# A Two-Helix Minibinder on the Helical Face of an AcrR-Family Regulator

## The site and the starting design

One arginine stands out at this site: a lone positive charge on a helix that otherwise shows the binder mostly glutamates. It belongs to a transcriptional regulator of the AcrR family from *Malacoplasma penetrans*, a family whose members typically bind DNA and repress genes. The binder is a 65-residue minibinder built from two helices. The structures and the binding outcomes described here are all computed, estimated from predicted interfaces, and none has been measured.

Target sequence: MFCVKVLGVNMYEGNNVSAKASMNFLADALMNLLIKEKYINITISDLCEYAKLSRQTFYNVFESKSEILHYCLKREYEKQFKELSLNNEISIKDIINLFISFWNDNKQLLDNLINNQLEEIIVEEIRNCICLYTNHFVKKSNSKLQPYSTAMLAGALSQLQFVIFKNKNELSQQEIEALLIDFFNGNLYTL

Starting binder sequence: GYLEDAERAFERYEEAFERHRRARIRSDNDGEGLEELERARSDFFDAQADFNFAVLLLVIALKRS

Predicted starting complex, target first:
Amino acid sequence: MFCVKVLGVNMYEGNNVSAKASMNFLADALMNLLIKEKYINITISDLCEYAKLSRQTFYNVFESKSEILHYCLKREYEKQFKELSLNNEISIKDIINLFISFWNDNKQLLDNLINNQLEEIIVEEIRNCICLYTNHFVKKSNSKLQPYSTAMLAGALSQLQFVIFKNKNELSQQEIEALLIDFFNGNLYTL
Amino acid sequence: GYLEDAERAFERYEEAFERHRRARIRSDNDGEGLEELERARSDFFDAQADFNFAVLLLVIALKRS
């Protein structure tokens, strides 16, 4: 084994990083640029320059800028839902509390997405999260309804968040939890 | 009936969602098509509202029976 091979990756000029590391560098670049710039004004070249990566490296890991946002959200909710998914008794209340915690922990990112008219990315990633982690909710006799129930739950969670953002409501976390629980238990409406 | 209406609204919602996603990717890569992207975004949220309303009507109908 010669010295170059043992130390070789770090001896090249430029950023010879794994695909995962490149995705994280680009995610960090986009999150930082969004603090100061509108999404539409951030170019792929801007991202690559900030992350110190080539455009070819960008296209090796992402199809577009918006896929970085999907990755940012997925990275964050996977951290929170991974521990919970090991529990055999996940309830709708547990799902609600996890999304409220996710909203609070990622408020700046989510507010920036809403301000940049990127709400569909939030909706899609809530659907993906529910799809991955809600097998405990779907009774086996209702499995053909799962695409519908996933979309309904994601719609309810995302729309409540958008309304809270637009109205700048100062609902406590406890009030938000109670509202969603009453909604899903059928306690909000006389039908 | 109401179930068929909700199923049809869900199908339109899914189609509008996918059209919006593709328009976003094209706009990000090409730097053009902002008009189409905005139209697709509007259609997506309209379809979502229609789906939510169709589900509400279905729930009301089920409670009355």

The arginine is R127 of the target, and its acidic neighbours are E119, E120 and E124. Beyond them the target surface turns less polar, through Y148, A151 and M152, and then reaches F183, N185 and Y189. In the starting model, binder helix 1 places E14 in a salt bridge with R127, F10 against P147, Y148 and A151, and R24 in a salt bridge with E120. Binder helix 2 adds R41, which pairs with E119, as well as F44, F45 and F51. Each variant below is compared with the reference, meaning the best design found up to that point.

## The glutamate-rich helix and R127

The first variant carries F17T. Position 17 lies in the middle of binder helix 1, where the phenylalanine rests against the target's E124. F17T is likely an improvement by prediction, and it becomes part of the reference. The new threonine still lies against E124, while the binder's R41 now reaches E120 as well, adding a salt bridge there. A plausible reason is polarity: a small hydroxyl-bearing side chain should suit a carboxylate neighbour better than a large aromatic ring does.

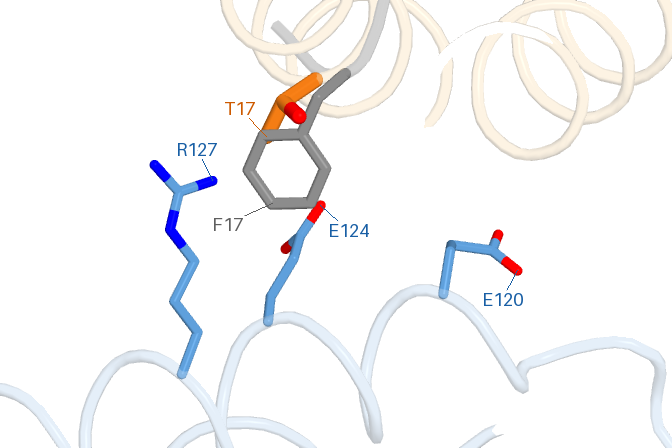
Close-up of F17T on the binder, with the old side chain in gray, the new one in orange and target residues E120, E124 and R127 in blue. Here and below, any dashes link polar atoms that lie close in one sampled model; the text counts only contacts that most of the models share.

The next variant combines two mutations on helix 1, E14Y+H20S. In the reference, E14 forms the salt bridge with the target's R127, and H20 hydrogen-bonds to E120. With E14Y+H20S applied, predicted binding to the target is presumably maintained, so the reference is unchanged. The tyrosine leaves R127 and settles on the target's F2 and V4, while the serine makes only slight contact with E120 and E124. The binder's I25 and N29 also lose their contacts around E63 and S64. On contacts alone a loss might be expected; perhaps the new aromatic packing on nonpolar F2 and V4 pays for the missing charge pair. Because the mutations come together, neither can be judged alone.

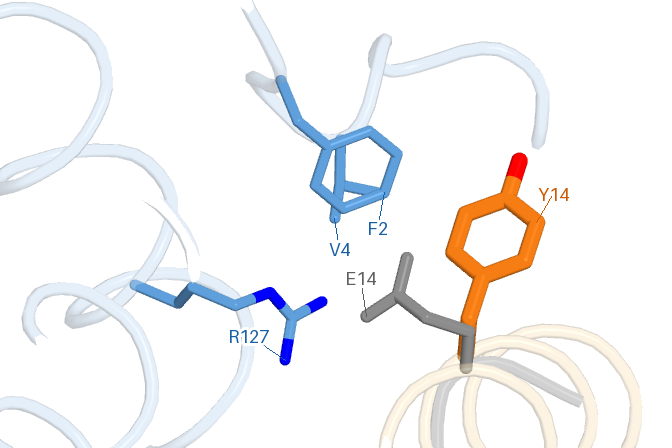
Close-up of E14Y on the binder, with target residues F2, V4 and R127.

## The far end of helix 2: N185 and M152

K63R lies near the end of binder helix 2. The lysine side chain hydrogen-bonds to the backbone of the target's N185. The predicted interface of K63R is likely equal to that of the reference, which therefore stays as it is. The arginine gives up the N185 bond and only grazes L191. Elsewhere, the binder's R21 gains a salt bridge with E67 and N29 loses a hydrogen bond to the backbone of E63. Both side chains are positively charged, so the swap keeps the character of the position, and the N185 bond does not appear decisive in this setting.

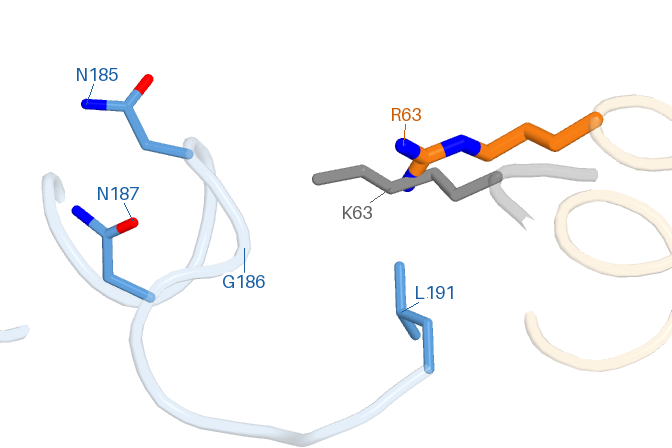
Close-up of K63R on the binder, with target residues N185, G186, N187 and L191.

V55R sits further back along helix 2, where the valine rests against the target's M152. V55R is likely a large setback in the predictions, and the reference keeps its valine. The arginine still lies against M152, but R41 loses its packing on E120 and K63 its hydrogen bond to the backbone of N185. The likely reason is a mismatch of polarity: a long, charged side chain is placed against a nonpolar methionine, with no acidic partner recorded for it.

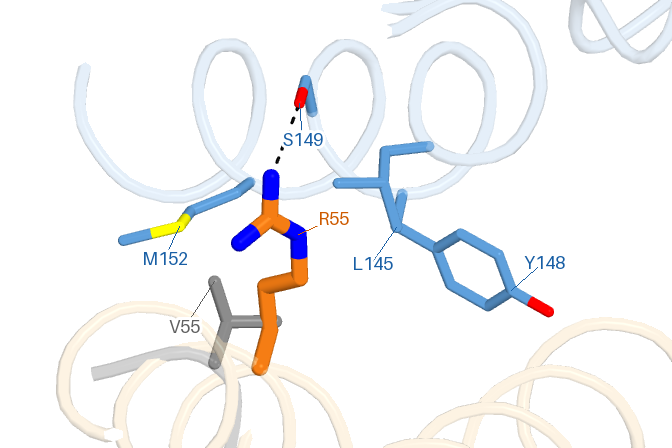
Close-up of V55R on the binder, with target residues L145, Y148, S149 and M152.

## The surface around Y148 and A151

The variant F10L+R64K changes one residue at the interface and one outside it. F10, near the start of helix 1, covers the target's R127, P147, Y148 and A151; R64, at the tail of helix 2, has no lasting contact with the target. With F10L+R64K applied, predicted binding is presumably reduced, and neither mutation is kept. The leucine holds on to Y148 and meets F2, but it loses R127, P147 and A151. Binder residues L3 and A6 move onto Y148 and Y13 onto R127, while F51 loses M152 and K63 loses N185. Leucine is smaller than phenylalanine and has no aromatic ring, which may explain the poorer cover, although the pairing with R64K leaves some doubt.

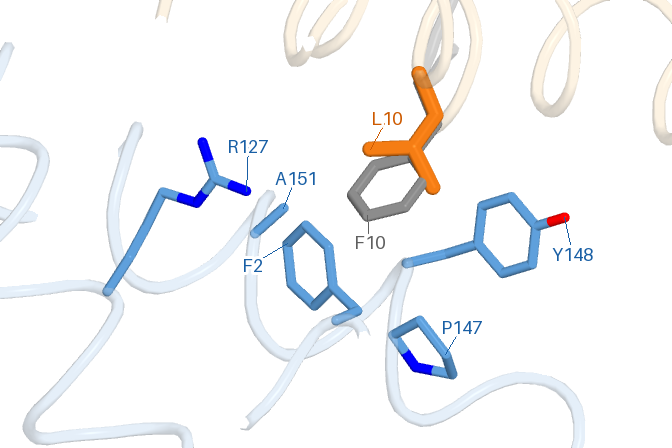
Close-up of F10L on the binder, with target residues F2, R127, P147, Y148 and A151.

Y13K falls on the same helix, one turn nearer the acidic stretch. The tyrosine touches the target's V123, R127 and A151 only lightly. The predicted interface of Y13K is likely worse than that of the reference, so the tyrosine remains. The lysine brings a second positive charge close to R127, and like charges repel, which is the probable cause. R41 also loses its packing on E120, and Q48 its hydrogen bond to Q159.

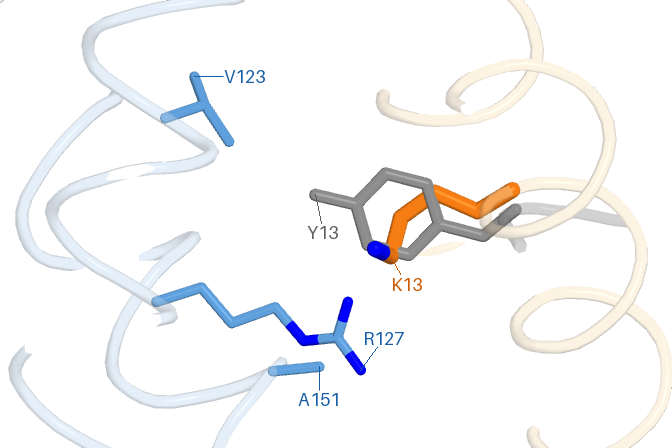
Close-up of Y13K on the binder, with target residues V123, R127 and A151.

F10W returns to position 10, where the reference phenylalanine still covers R127, P147, Y148 and A151 of the target. F10W is likely a setback as predicted, and F10 stays. The tryptophan keeps R127 and A151 but loses P147 and Y148, and F51 and K63 again lose their contacts with M152 and N185. Since tryptophan is aromatic too, its greater size is the likelier problem. The leucine and the tryptophan both lose P147, which suggests that the site favors a ring of phenylalanine's size.

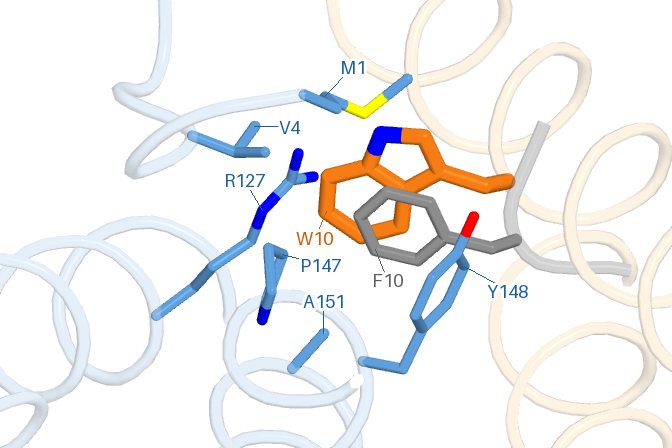
Close-up of F10W on the binder, with target residues M1, V4, R127, P147, Y148 and A151.

## The G155–Q159 stretch and the outlying leucines

Q48Y lies midway along binder helix 2, where the glutamine hydrogen-bonds to the target's Q159. With Q48Y applied, predicted binding to the target is presumably reduced, and the glutamine is retained. Yet the tyrosine has more neighbours than the residue it replaces: it rests on V123, G155 and Q159 and hydrogen-bonds to the backbone of G155. The bond to Q159 is gone, and F51 loses its packing on M152. The bulkier side chain may disturb its surroundings, but the contacts alone do not settle the matter.

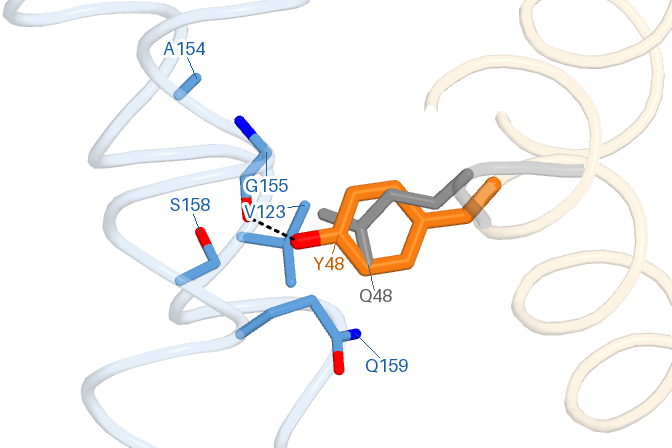
Close-up of Q48Y on the binder, with target residues V123, A154, G155, S158 and Q159.

L3F is near the start of helix 1, where the leucine makes no more than slight contact with the target's L145. The predicted interface of L3F is likely equal to that of the reference, and the mutation is not carried forward. The phenylalanine finds no lasting partner on the target. K63 exchanges its hydrogen bond to the backbone of N185 for packing on L191. One nonpolar side chain replaces another at the margin of the interface, so little change is unsurprising.

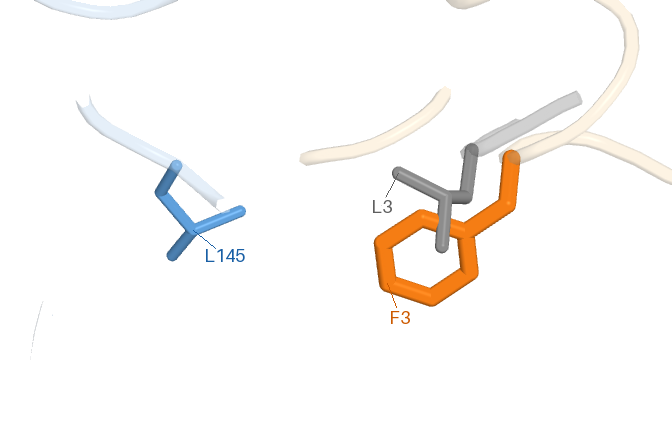
Close-up of L3F on the binder, with target residue L145.

L56F sits toward the end of helix 2, and in this reference the leucine has no settled contact with the target. L56F is likely a wash in the predictions, and the leucine stays. The phenylalanine makes no lasting contact either. F51 loses M152 and K63 loses N185, yet the prediction hardly moves; the contacts do not say why.

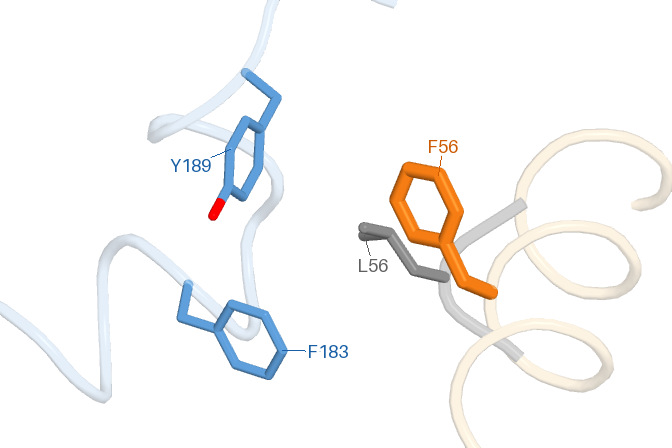
Close-up of L56F on the binder, with target residues F183 and Y189.

## From E124 to M152

The variant R21P+E38I joins one mutation on each helix. R21 forms a salt bridge with the target's E124, whereas E38, early in helix 2, does not touch the target. With R21P+E38I applied, predicted binding is presumably enhanced, and both mutations enter the reference. The proline only brushes E124, and I38 remains clear of the target. T17 loses its packing on E124, H20 its hydrogen bond to E120 and I25 its contact with E63, while Q48 gains packing on G155. Fewer contacts and a better prediction sit oddly together, and the contacts offer no explanation. This variant cannot show which mutation matters.

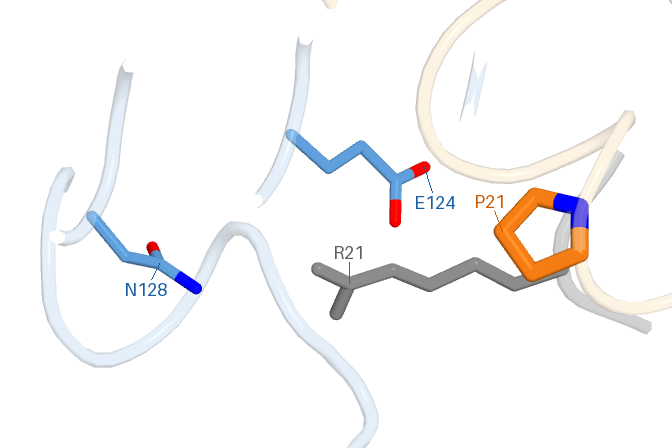
Close-up of R21P on the binder, with target residues E124 and N128.

V55G comes back to the position facing the target's M152, where the valine is still in place and still packed against the methionine. The predicted interface of V55G is likely better than that of the reference, and the glycine is carried forward. It has only slight contact with M152, and no other contact shifts appreciably. The simplest inference is size: with no side chain, glycine leaves the bulky methionine more room. That also fits the poor showing of arginine here, which is both larger and charged.

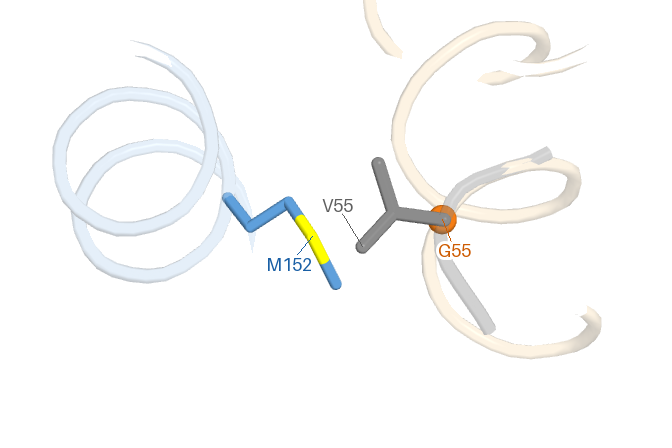
Close-up of V55G on the binder, with target residue M152.

## The E124 edge and the F183–Y189 surface

P21R+K63R is built on the reference that now holds T17, P21, I38 and G55. P21 lies lightly beside the target's E124, and K63 both packs on N185 and hydrogen-bonds to its backbone. P21R+K63R is likely a large setback by prediction, and the reference is unchanged. R21 only skims E63, and R63 has no lasting contact. H20 regains its hydrogen bond to E120, but Y13 loses A151, Q48 loses G155 and N52 loses its hydrogen bond to the backbone of M152. The lost contacts fit a weaker interface without showing which mutation is responsible.

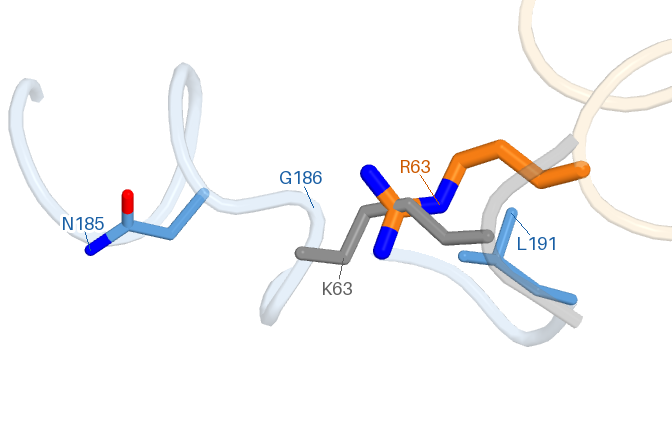
Close-up of K63R on the binder, with target residues N185, G186 and L191.

P21R alone separates the two. The starting point is the same proline, close to E124 with little contact. With P21R applied, predicted binding is presumably much reduced, and the proline is kept. The arginine packs on the target's G8 instead of restoring its earlier salt bridge with E124. F10 reaches R127, H20 hydrogen-bonds to E120 and I25 meets E63, but Y13 again loses A151 and Q48 loses G155. A charged side chain resting on glycine gains no opposite charge, which may be part of the reason. This mutation is enough by itself for a large predicted loss.

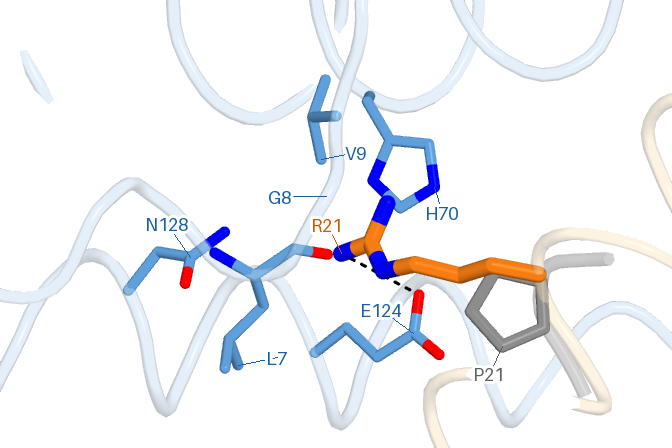
Close-up of P21R on the binder, with target residues L7, G8, V9, H70, E124 and N128.

P21R+L56F pairs the same change with one on helix 2. P21 is beside E124 as before, while L56 now packs on the target's F183 and Y189. The predicted interface of P21R+L56F is likely far worse than that of the reference, so neither mutation is adopted. R21 packs on G8 and hydrogen-bonds to its backbone, and F56 leaves the aromatic pair for slight contact with M152. D28 gains a hydrogen bond to S66, but Y13, Q48 and N52 lose A151, G155 and M152. Even with a hydrogen bond, the arginine still lacks an acidic partner, and P21R alone already gives a loss of this size.

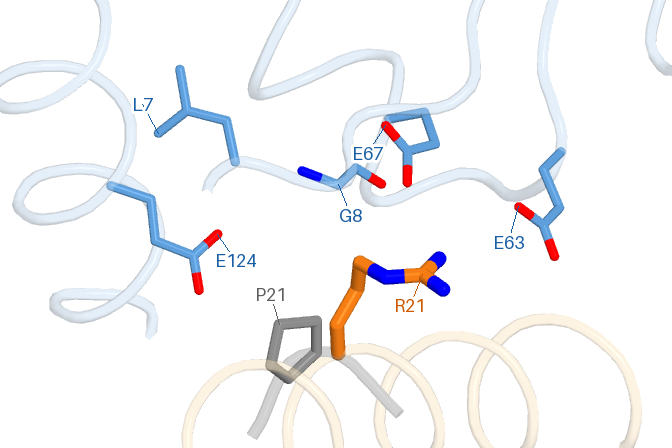
Close-up of P21R on the binder, with target residues L7, G8, E63, E67 and E124.

L56F on its own replaces the leucine that rests on F183 and Y189. L56F is likely a wash as modelled, and the reference keeps L56. The phenylalanine stays on F183 but gives up Y189. Both side chains are nonpolar and suit an aromatic surface, which would explain the small effect.

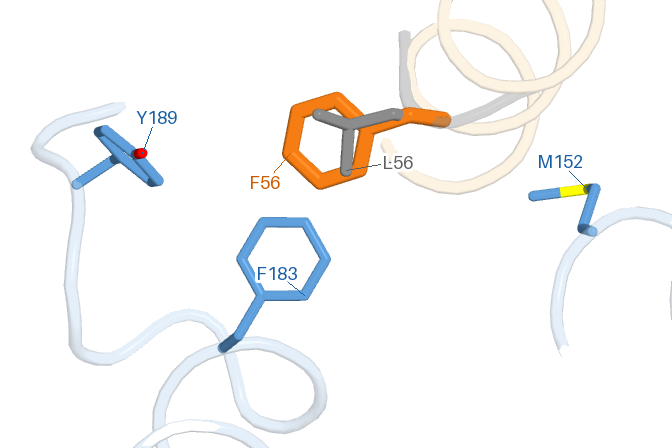
Close-up of L56F on the binder, with target residues M152, F183 and Y189.

The best design overall is therefore the one carrying F17T, R21P, E38I and V55G. It is predicted to bind far better than the starting design, through an interface modelled with confidence.

Final binder sequence: GYLEDAERAFERYEEATERHPRARIRSDNDGEGLEELIRARSDFFDAQADFNFAGLLLVIALKRS

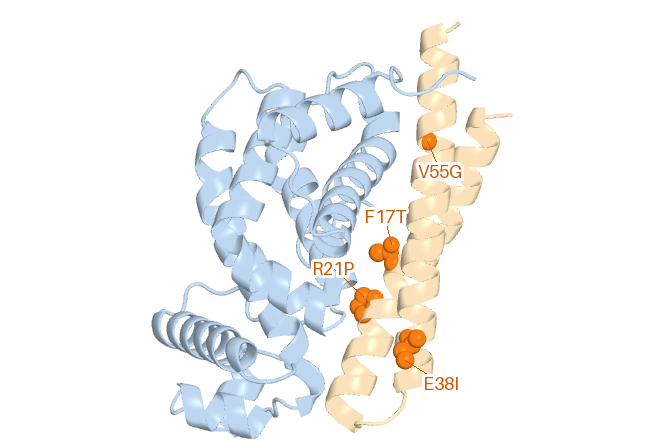
The whole final complex, with the target in pale blue, the binder in pale orange and the side chains that differ from the start as orange spheres.

## What this target wants from a binder

The predictions favor a binder that answers the target's charges and keeps its nonpolar contacts well sized. Along E119 and E120, the final model relies on R24 and R41 for positive charge, with F44 and F45 packed alongside. These positions were not varied, so their importance is inferred from contacts alone. Facing E124, a small polar threonine at position 17 is favored over phenylalanine.

Near R127, added positive charge is best avoided, as Y13K suggests. E14 supplies a sensible opposite charge, though its loss alongside H20S costs little in the predictions. Over P147 and Y148, position 10 favors phenylalanine; tryptophan is predicted to be worse, and so is leucine, though leucine was tried only together with R64K.

On helix 2, Q48 is favored over tyrosine beside G155 and Q159. Opposite M152, position 55 wants very little: glycine is preferred to valine, and arginine is strongly disfavored. Position 56 needs a nonpolar side chain but accepts leucine or phenylalanine. K63 reaches N185, yet arginine there looks neutral when tested alone.

Position 21 carries the most useful caution. Proline is strongly favored over arginine in the final background, even though arginine once paired with E124. A visible salt bridge is thus no guarantee of a better prediction. The share owed to E38I remains unknown, because it was never tested apart from R21P.